Changes to a minibinder against an HTH merR-type domain-containing protein

The target is an HTH merR-type domain-containing protein from Bacillales.

Target sequence: MRPIDIARKLKLSTSALRNYEAQGLVPPVERSAGGYRLYTAEHVAYFTCIQAMSPGFGMEVTAEVVRNVQARQLDAALWRVNEVQALLQRDKQLAESNMRMFCELDGKQTQAESGEAWLTIKEASRKTGLPSSTIRHWEKTGLITTTRDPQNGYRLFNRSHIRKIMLLQALRAQVYSPTVVELKNAIAHMREDDVLEARKIATDSLQYLHRVNCWQMRGIHALYDLCRLVKLVE

Starting binder sequence: NSSDDEYAMYFLMQIMQHMDAMLEEMKESGGSTKEIIKMMEKEFEKALRYFGGEFDPDNLLDLFDDYKDDFLKELE

The predicted pose of the binder on its target:
């Protein structure tokens, strides 16, 4: 089968197929006497598996899994898939927790409850359970902006910063997609004390994670079909 | 270094997969070549902003330029 025929079937560019081949994600490809690539049914199964897995698992995990299939390392492939599913479950639980918390914080209650407390990065790290290095990275990339203590120059975090950190935490394991870009952008531009916007972002994040769960199921189905074809499973 | 290059390539491949689907839709709706290229560049910039690590931006731009050239050839 010619590259253009497979590319059309899978809705990919021929550049994508060449990249998969160059990265060793499919078995070696033979050429015809005329110099054209000759893809077998096995190659089509690998391309199909890569296309089905990458939306839910990301390209790095997908590459690792299909290399393990080529090496006949079924257990390594399956436990890697299992690990990524566990990370999705953790993100989903964080998104649900965010929804509950922001549902309890309406505008009146938030303004009535507290004076502002400023946290150091160490205190913010302890409160959120995230490494300080992760929080610093998000500041560097513009996802959060912090105030500096005028006496020592250290980063200071208020409750609005902590809300943004908690929203980002629920997306931490997610790979690139246009939707995650939009969610991160909404978090970065969220106004201080806009709890209704924070609740909306948490809801949209959870809805997205539900879609990722469905995509992961589709990817696992294609992985099973590939494993059957190459006789790693009965 | 080869680990960093492999990481950058996987990141680009993830972007290209989503971009391929979006660009096919634009072609079906009659988008001009100029509009398509502008959209590709915009989506790549957004991806770098929120997912770019400490990659060499010139290397990622060169790889992205190759992707654009391949896409334009397929329009012929």
């Amino acid at each position: 089968m010619r590259p253009i025929d497979i590319a059309r079937k899978l809705k990919l560019s021929t550049s994508a197929l060449r990249n998969y081949e160059a990265q060793g994600l499919v078995p070696p490809v033979e050429r015809s006497a005329g110099g054209y690539r000759l893809y077998t049914a096995e190659h089509v199964a690998y391309f199909t598996c890569i296309q089905a897995m990458s939306p839910g698992f990301g390209m790095e995990v997908t590459a690792e899994v299909v290399r393990n299939v080529q090496a006949r390392q079924l257990d390594a492939a399956l436990w890697r898939v299992n690990e990524v599913q566990a990370l999705l479950q953790r993100d989903k639980q964080l998104a649900e927790s965010n929804m509950r918390m922001f549902c309890e914080l309406d505008g009146k209650q938030t303004q009535a409850e507290s004076g502002e407390a400023w946290l150091t990065i160490k205190e913010a790290s302890r409160k959120t359970g995230l490494p300080s290095s992760t929080i610093r990275h998000w500041e560097k990339t513009g996802l959060i902006t912090t105030t500096r203590d005028p006496q020592n120059g250290y980063r200071l975090f208020n409750r609005s910063h902590i809300r943004k950190i908690m929203l980002l935490q629920a997306l931490r394991a997610q790979v690139y997609s246009p939707t995650v870009v939009e969610l991160k952008n909404a978090i970065a531009h969220m106004r201080e004390d806009d709890v209704l916007e924070a609740r909306k972002i948490a809801t949209d994040s959870l809805q997205y994670l539900h879609r990722v769960n469905c995509w992961q199921m589709r990817g696992i189905h294609a992985l099973y079909d590939l494993c059957r074809l190459v006789k790693l499973v009965e | 270094n080869s680990s960093d290059d492999e990481y950058a390539m996987y990141f680009l491949m993830q972007i290209m997969q989503h971009m391929d689907a979006m660009l096919e839709e634009m072609k079906e709706s009659g988008g001009s070549t100029k509009e398509i290229i502008k959209m590709m560049e915009k989506e790549f910039e957004k991806a770098l902003r929120y997912f770019g690590g400490e990659f060499d931006p010139d290397n990622l731009l060169d790889l992205f330029d190759d992707y654009k050239d391949d896409f334009l050839k397929e329009l012929e």

Every structure and binding outcome described here is predicted by computation, and none is measured.

Round 1 makes the binder changes D20S and A47V. D20, on helix 1, hydrogen-bonds to target S13, and A47, on helix 2, rests against target Y176. Computed binding goes down, so the starting design stays. S20 finds no lasting partner, while V47 still meets Y176. Serine may be too short or valine too bulky, but paired changes cannot settle which.

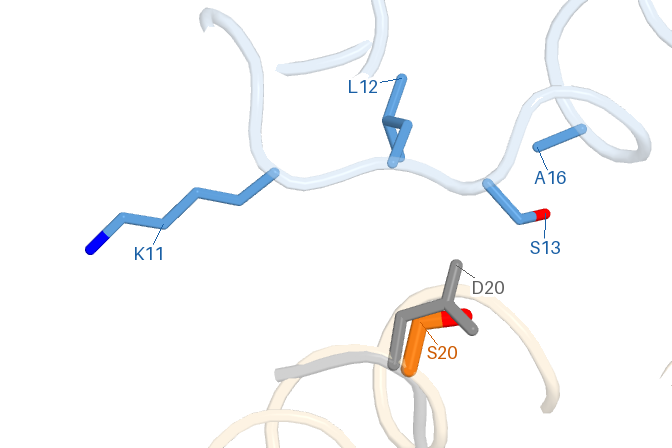
D20S near target S13 and A16, with the old side chain gray, the new one orange and target residues blue. Here and below, any dashes link polar atoms that lie close in one sampled model; the text counts only contacts that most of the models share.

Round 2 tries E6M and E43F. E6 forms a salt bridge with target R67, while E43 only grazes target Y176. The pair is predicted to impair binding severely, and the binder can no longer be placed reliably. Losing the charge pairing with R67 is one plausible cause.

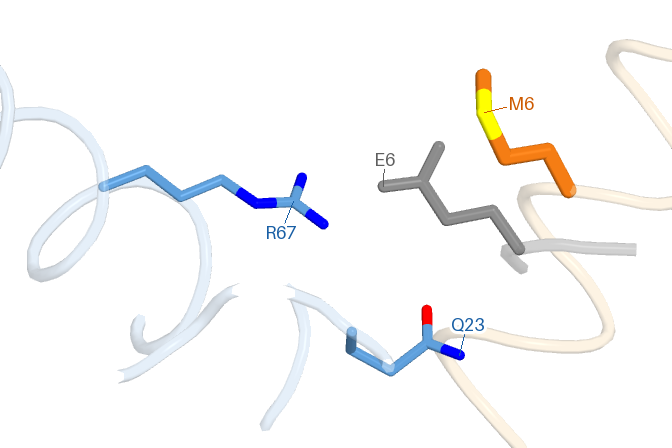
E6M, laid onto the earlier design's pose, with target Q23 and R67.

Round 3 combines M13A and D70E. M13 lies among target N19, Y20, Q23 and M59, and D70, on helix 3, bonds to target S15 and R18. Computed binding drops. A13 reaches only M59, and E70 keeps the R18 salt bridge but loses S15. Alanine probably leaves empty the space that methionine fills.

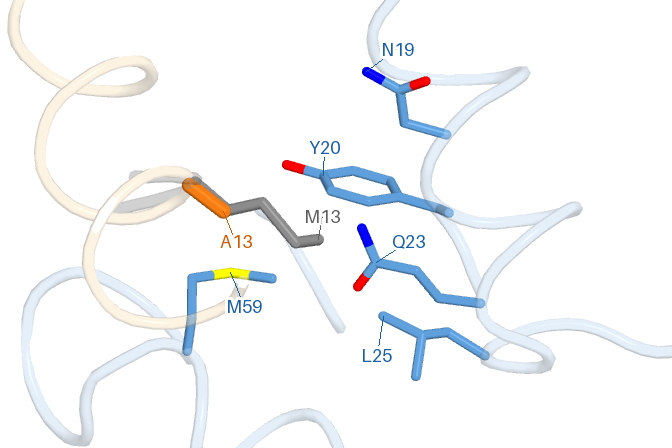
M13A with target N19, Y20, Q23 and M59.

In round 4 the changes are M16S and R49Y. M16 brushes target S15 and N19, and R49 brushes target T141. Computed binding is about the same, and neither change is kept. Y49 hydrogen-bonds to the T141 backbone, while S16 makes no stable contact and binder D20 loses its bonds to target S13. Gains and losses may cancel, or these contacts may matter little.

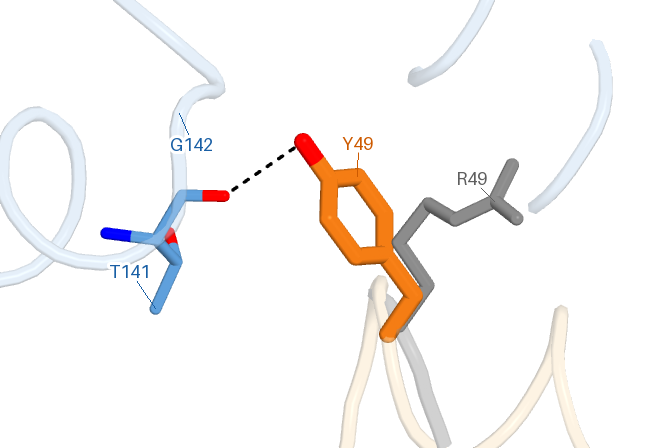
R49Y beside target T141 and G142.

Round 5 introduces Q14K and M16Y. Q14 hydrogen-bonds to the backbone of target S54 and M59 and lies against G58 and Y176, whereas binder M16 makes only glancing contact. Computed binding falls sharply. No dependable bound arrangement emerges, so contacts cannot explain the result, though a charge could be hard to accommodate in Q14's enclosed site.

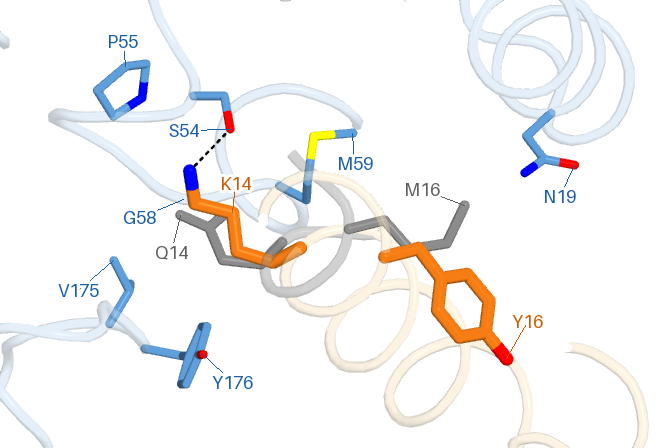
Q14K and M16Y with target N19, S54, G58, M59 and Y176.

Round 6 pairs Q14N, at that same site, with Y50N. The Y50 ring on helix 2 lies across target L143, V181, K184 and N185 and hydrogen-bonds to N185. These changes are predicted to impair binding. N50 retains only V181 and the N185 bond, while N14 touches target M59 and bonds to the Y176 backbone. Reduced nonpolar coverage at position 50 likely contributes.

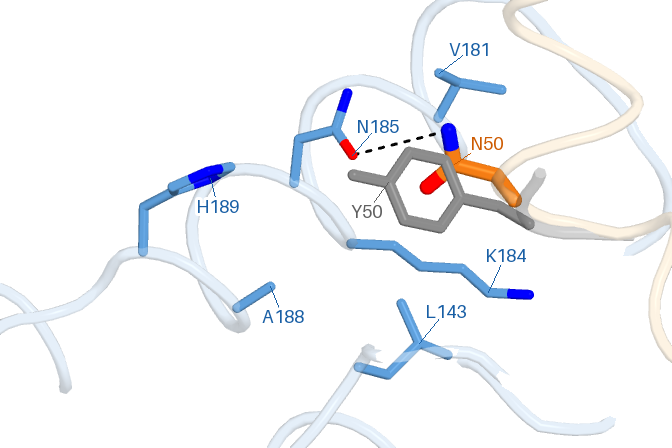
Y50N with target L143, V181, K184 and N185.

Round 7 applies E6D and D20P to the partners of target R67 and S13, respectively. Computed binding goes down. D6 loses the salt bridge and merely skims target Q23, and P20 has no persistent contact. Aspartate seems too short to reach R67, and proline may also distort helix 1.

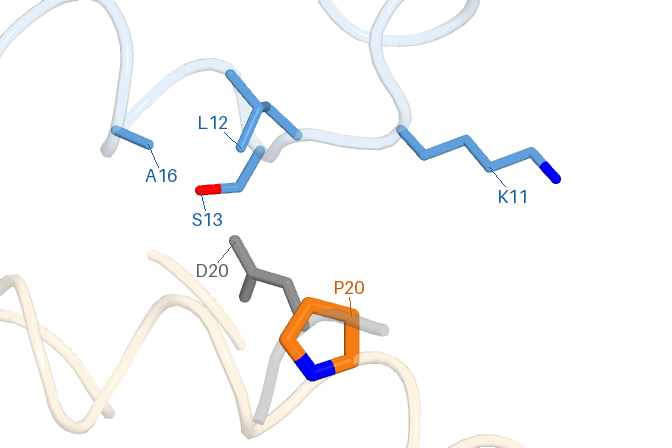
D20P near target L12, S13 and A16.

Round 8 tests Y50W and F51N. Y50 covers the patch around target V181, and F51 nestles among target V175, Y176, V180, V181 and K184. The result is lower computed binding. W50 still covers a broad surface, but N51 has no lasting contact. The likely cost is putting a small polar group opposite a largely hydrophobic patch.

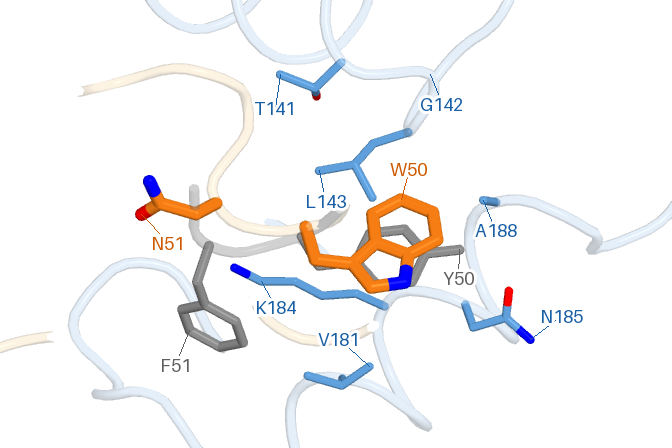
Y50W and F51N with target L143, V181, K184, N185 and A188.

Round 9 makes Y7R and E74L. Y7 leans on target E60, and E74 hydrogen-bonds to target T14. Computed binding holds roughly steady, leaving the starting design as the best design so far. R7 still meets E60, while L74 only grazes target T14 and S15. The T14 hydrogen bonds therefore look dispensable.

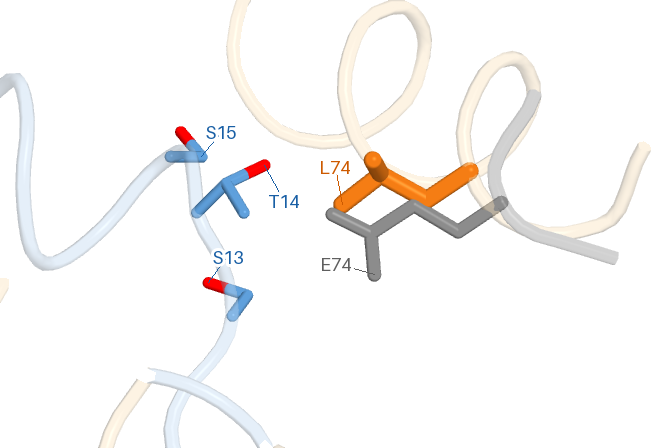
E74L beside target S13, T14 and S15.

Round 10 brings Y10V and I15M. Y10 lies against target M59, E60 and A63 and hydrogen-bonds to R67, and I15 touches target Y176. Together they are predicted to impair binding. M15 keeps Y176, but V10 loses A63 and R67, and binder E6 loses its salt bridge. Valine, short and poorly suited to helices, may unsettle this end of the interface.

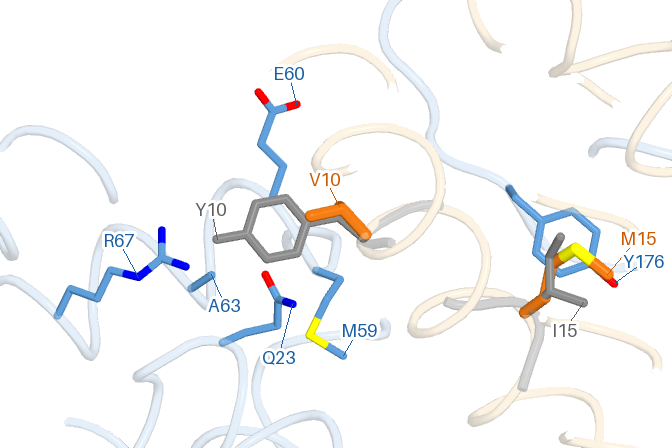
Y10V and I15M with target M59, E60, A63, R67 and Y176.

Round 11 tries M9H and D20E. M9 rests on target Q23, and D20 bonds to the side chain and backbone of target S13. Computed binding goes up, and this becomes the best design so far. H9 keeps Q23, E20 bonds to the S13 side chain, and binder Y67 and E74 gain contacts with target N19, T14 and S15. The longer glutamate may let helix 3 settle closer, though neither change can be credited alone.

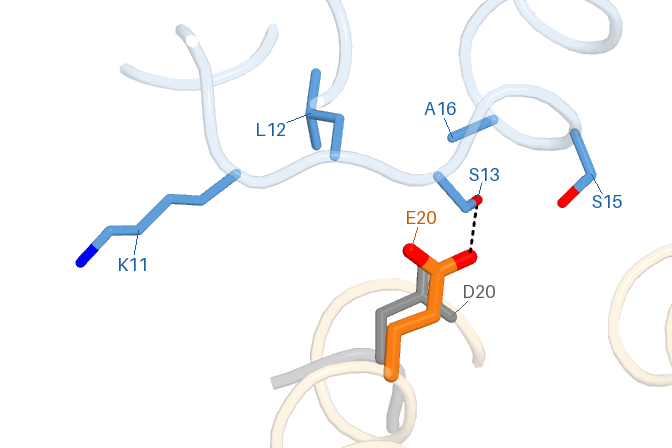
D20E with target L12, S13, S15 and A16.

Round 12 adds Q14M and E20Q to this new design. Q14 touches target G58 and Y176 and bonds to the M59 backbone, and E20 bonds to target S13. Computed binding is essentially unchanged, so the pair is set aside. M14 fits against target S54, G58 and M59, and Q20 against target L12. A flexible, uncharged side chain can apparently trade hydrogen bonding for packing at position 14.

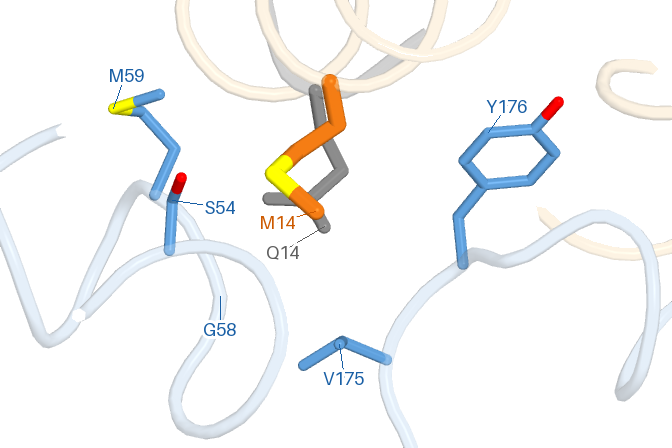
Q14M with target S54, G58, M59 and Y176.

Round 13 combines Y10F and M13A. Both old residues touch target M59, with Y10 also bonding to target R67 and M13 reaching target N19, Y20 and Q23. Computed binding goes down steeply. F10 packs broadly but lacks the R67 bond, A13 has no stable contact, and binder H9 loses Q23. As in round 3, the missing methionine is a suspect.

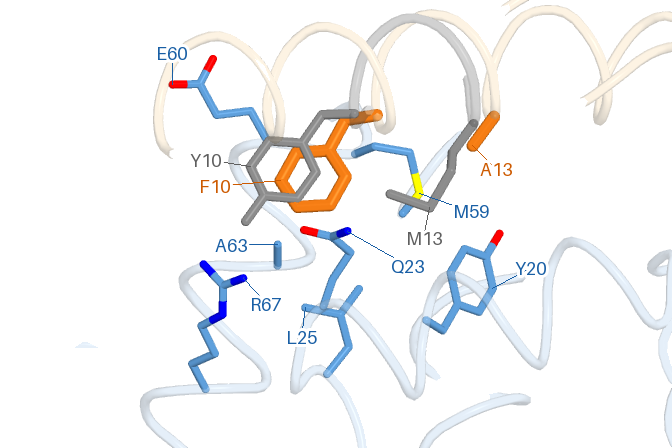
Y10F and M13A with target Y20, Q23, M59, A63 and R67.

Round 14 makes Q14Y, next to target G58 and Y176, and Y50N, where the ring covers target L143 and V181. This is predicted to impair binding greatly, and the binder's placement becomes uncertain. A rigid ring may crowd position 14, compounding the loss of one at position 50.

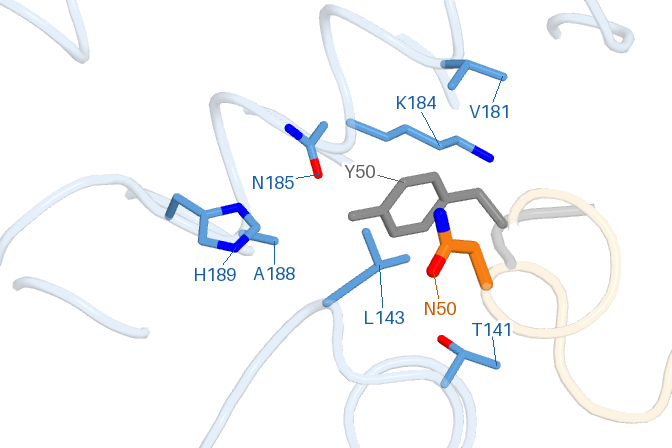
Y50N, laid onto the earlier design's pose, with target L143, V181, K184 and N185.

In round 15, E20S alters the partner of target S13, and F51I alters the ring lying between target V175 and K184. Computed binding declines. S20 loses its hold, and I51 keeps target Y176, V180 and V181 but not V175 or K184. Hydrophobic character alone may be insufficient without phenylalanine's reach.

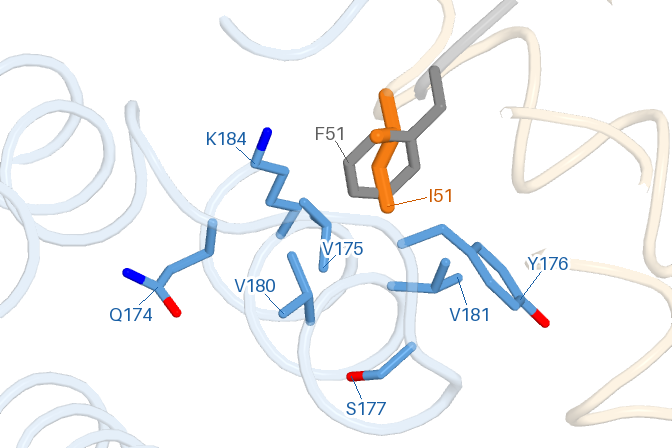
F51I with target V175, Y176, V180, V181 and K184.

Round 16 tests H18Y and Y67F. H18 sits against target Y176, S177 and P178, and Y67 against target N19. The changes are predicted to impair binding. Both new rings keep the same partners, so the contacts offer no explanation.

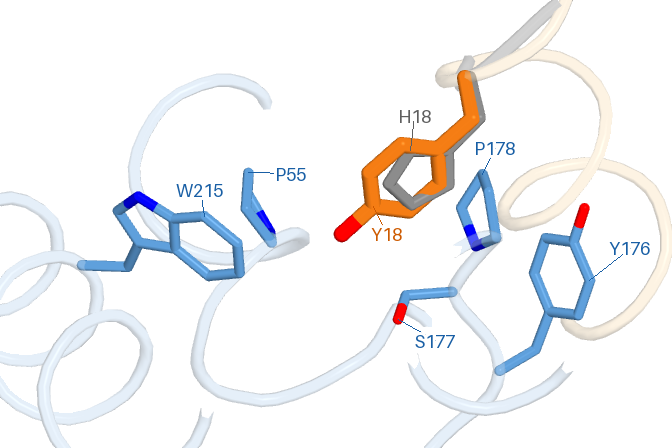
H18Y with target Y176, S177 and P178.

Round 17 pairs Q17T with Y50S. Q17 hydrogen-bonds to target S54, and Y50 spans target L143, V181, K184 and N185. A large fall in computed binding follows. T17 loses the S54 bond, and S50 touches only V181. Both side chains are probably too short for their sites.

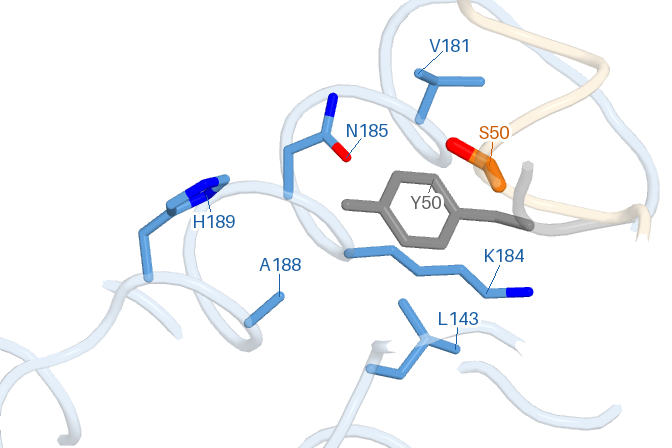
Y50S with target L143, V181, K184 and N185.

Round 18 makes Y10L and H18Y, still on the round 11 design. Y10 contacts target M59, E60, A63 and R67, and H18 lies along target Y176 to P178. The pair is predicted to improve binding and is kept. L10 sits against M59 and A63 without the R67 bond, and Y18 retains histidine's partners. Leucine may suit this nonpolar spot while favoring the helix. H18Y also appears in the setback of round 16, which hints at Y10L as the contributor, but neither is tested alone.

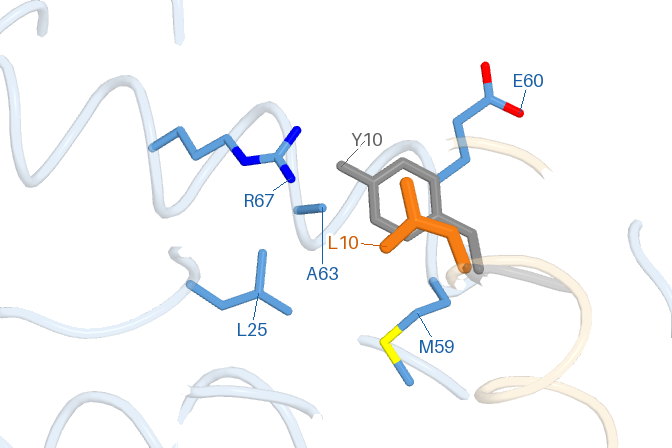
Y10L with target M59, E60, A63 and R67.

The best design overall carries M9H, Y10L, H18Y and D20E, and its computed binding is far better than the starting design's.

Final binder sequence: NSSDDEYAHLFLMQIMQYMEAMLEEMKESGGSTKEIIKMMEKEFEKALRYFGGEFDPDNLLDLFDDYKDDFLKELE

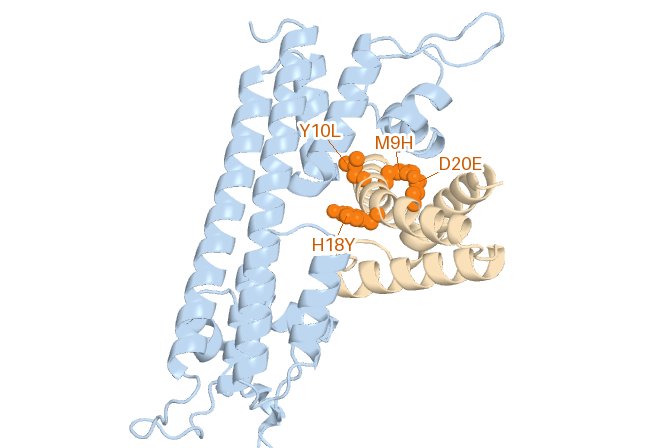
The whole final complex, with the target pale blue, the binder pale orange and side chains that differ from the start as orange spheres.

The predictions favor a binder that covers the target surface around M59 with helix 1 and the surface from Y176 to N185 with helix 2, although paired changes make each positional preference an inference. On helix 1, they favor leucine at 10, a long nonpolar methionine at 13, and a flexible, uncharged glutamine or methionine at 14. Around these sit polar side chains with enough reach: E6 for target R67, Q17 for target S54 and, less strictly, E20 for target S13. Histidine at 9 and tyrosine at 18 fit the best combination, with uncertain individual value. On helix 2, the predictions favor large aromatic rings at 50 and 51, while binder positions 7, 49 and 74 seem more tolerant.

They disfavor small side chains at 13, 50 and 51, lysine or tyrosine at 14, valine at 10, serine or proline at 20, and shortening or neutralizing the glutamate at 6.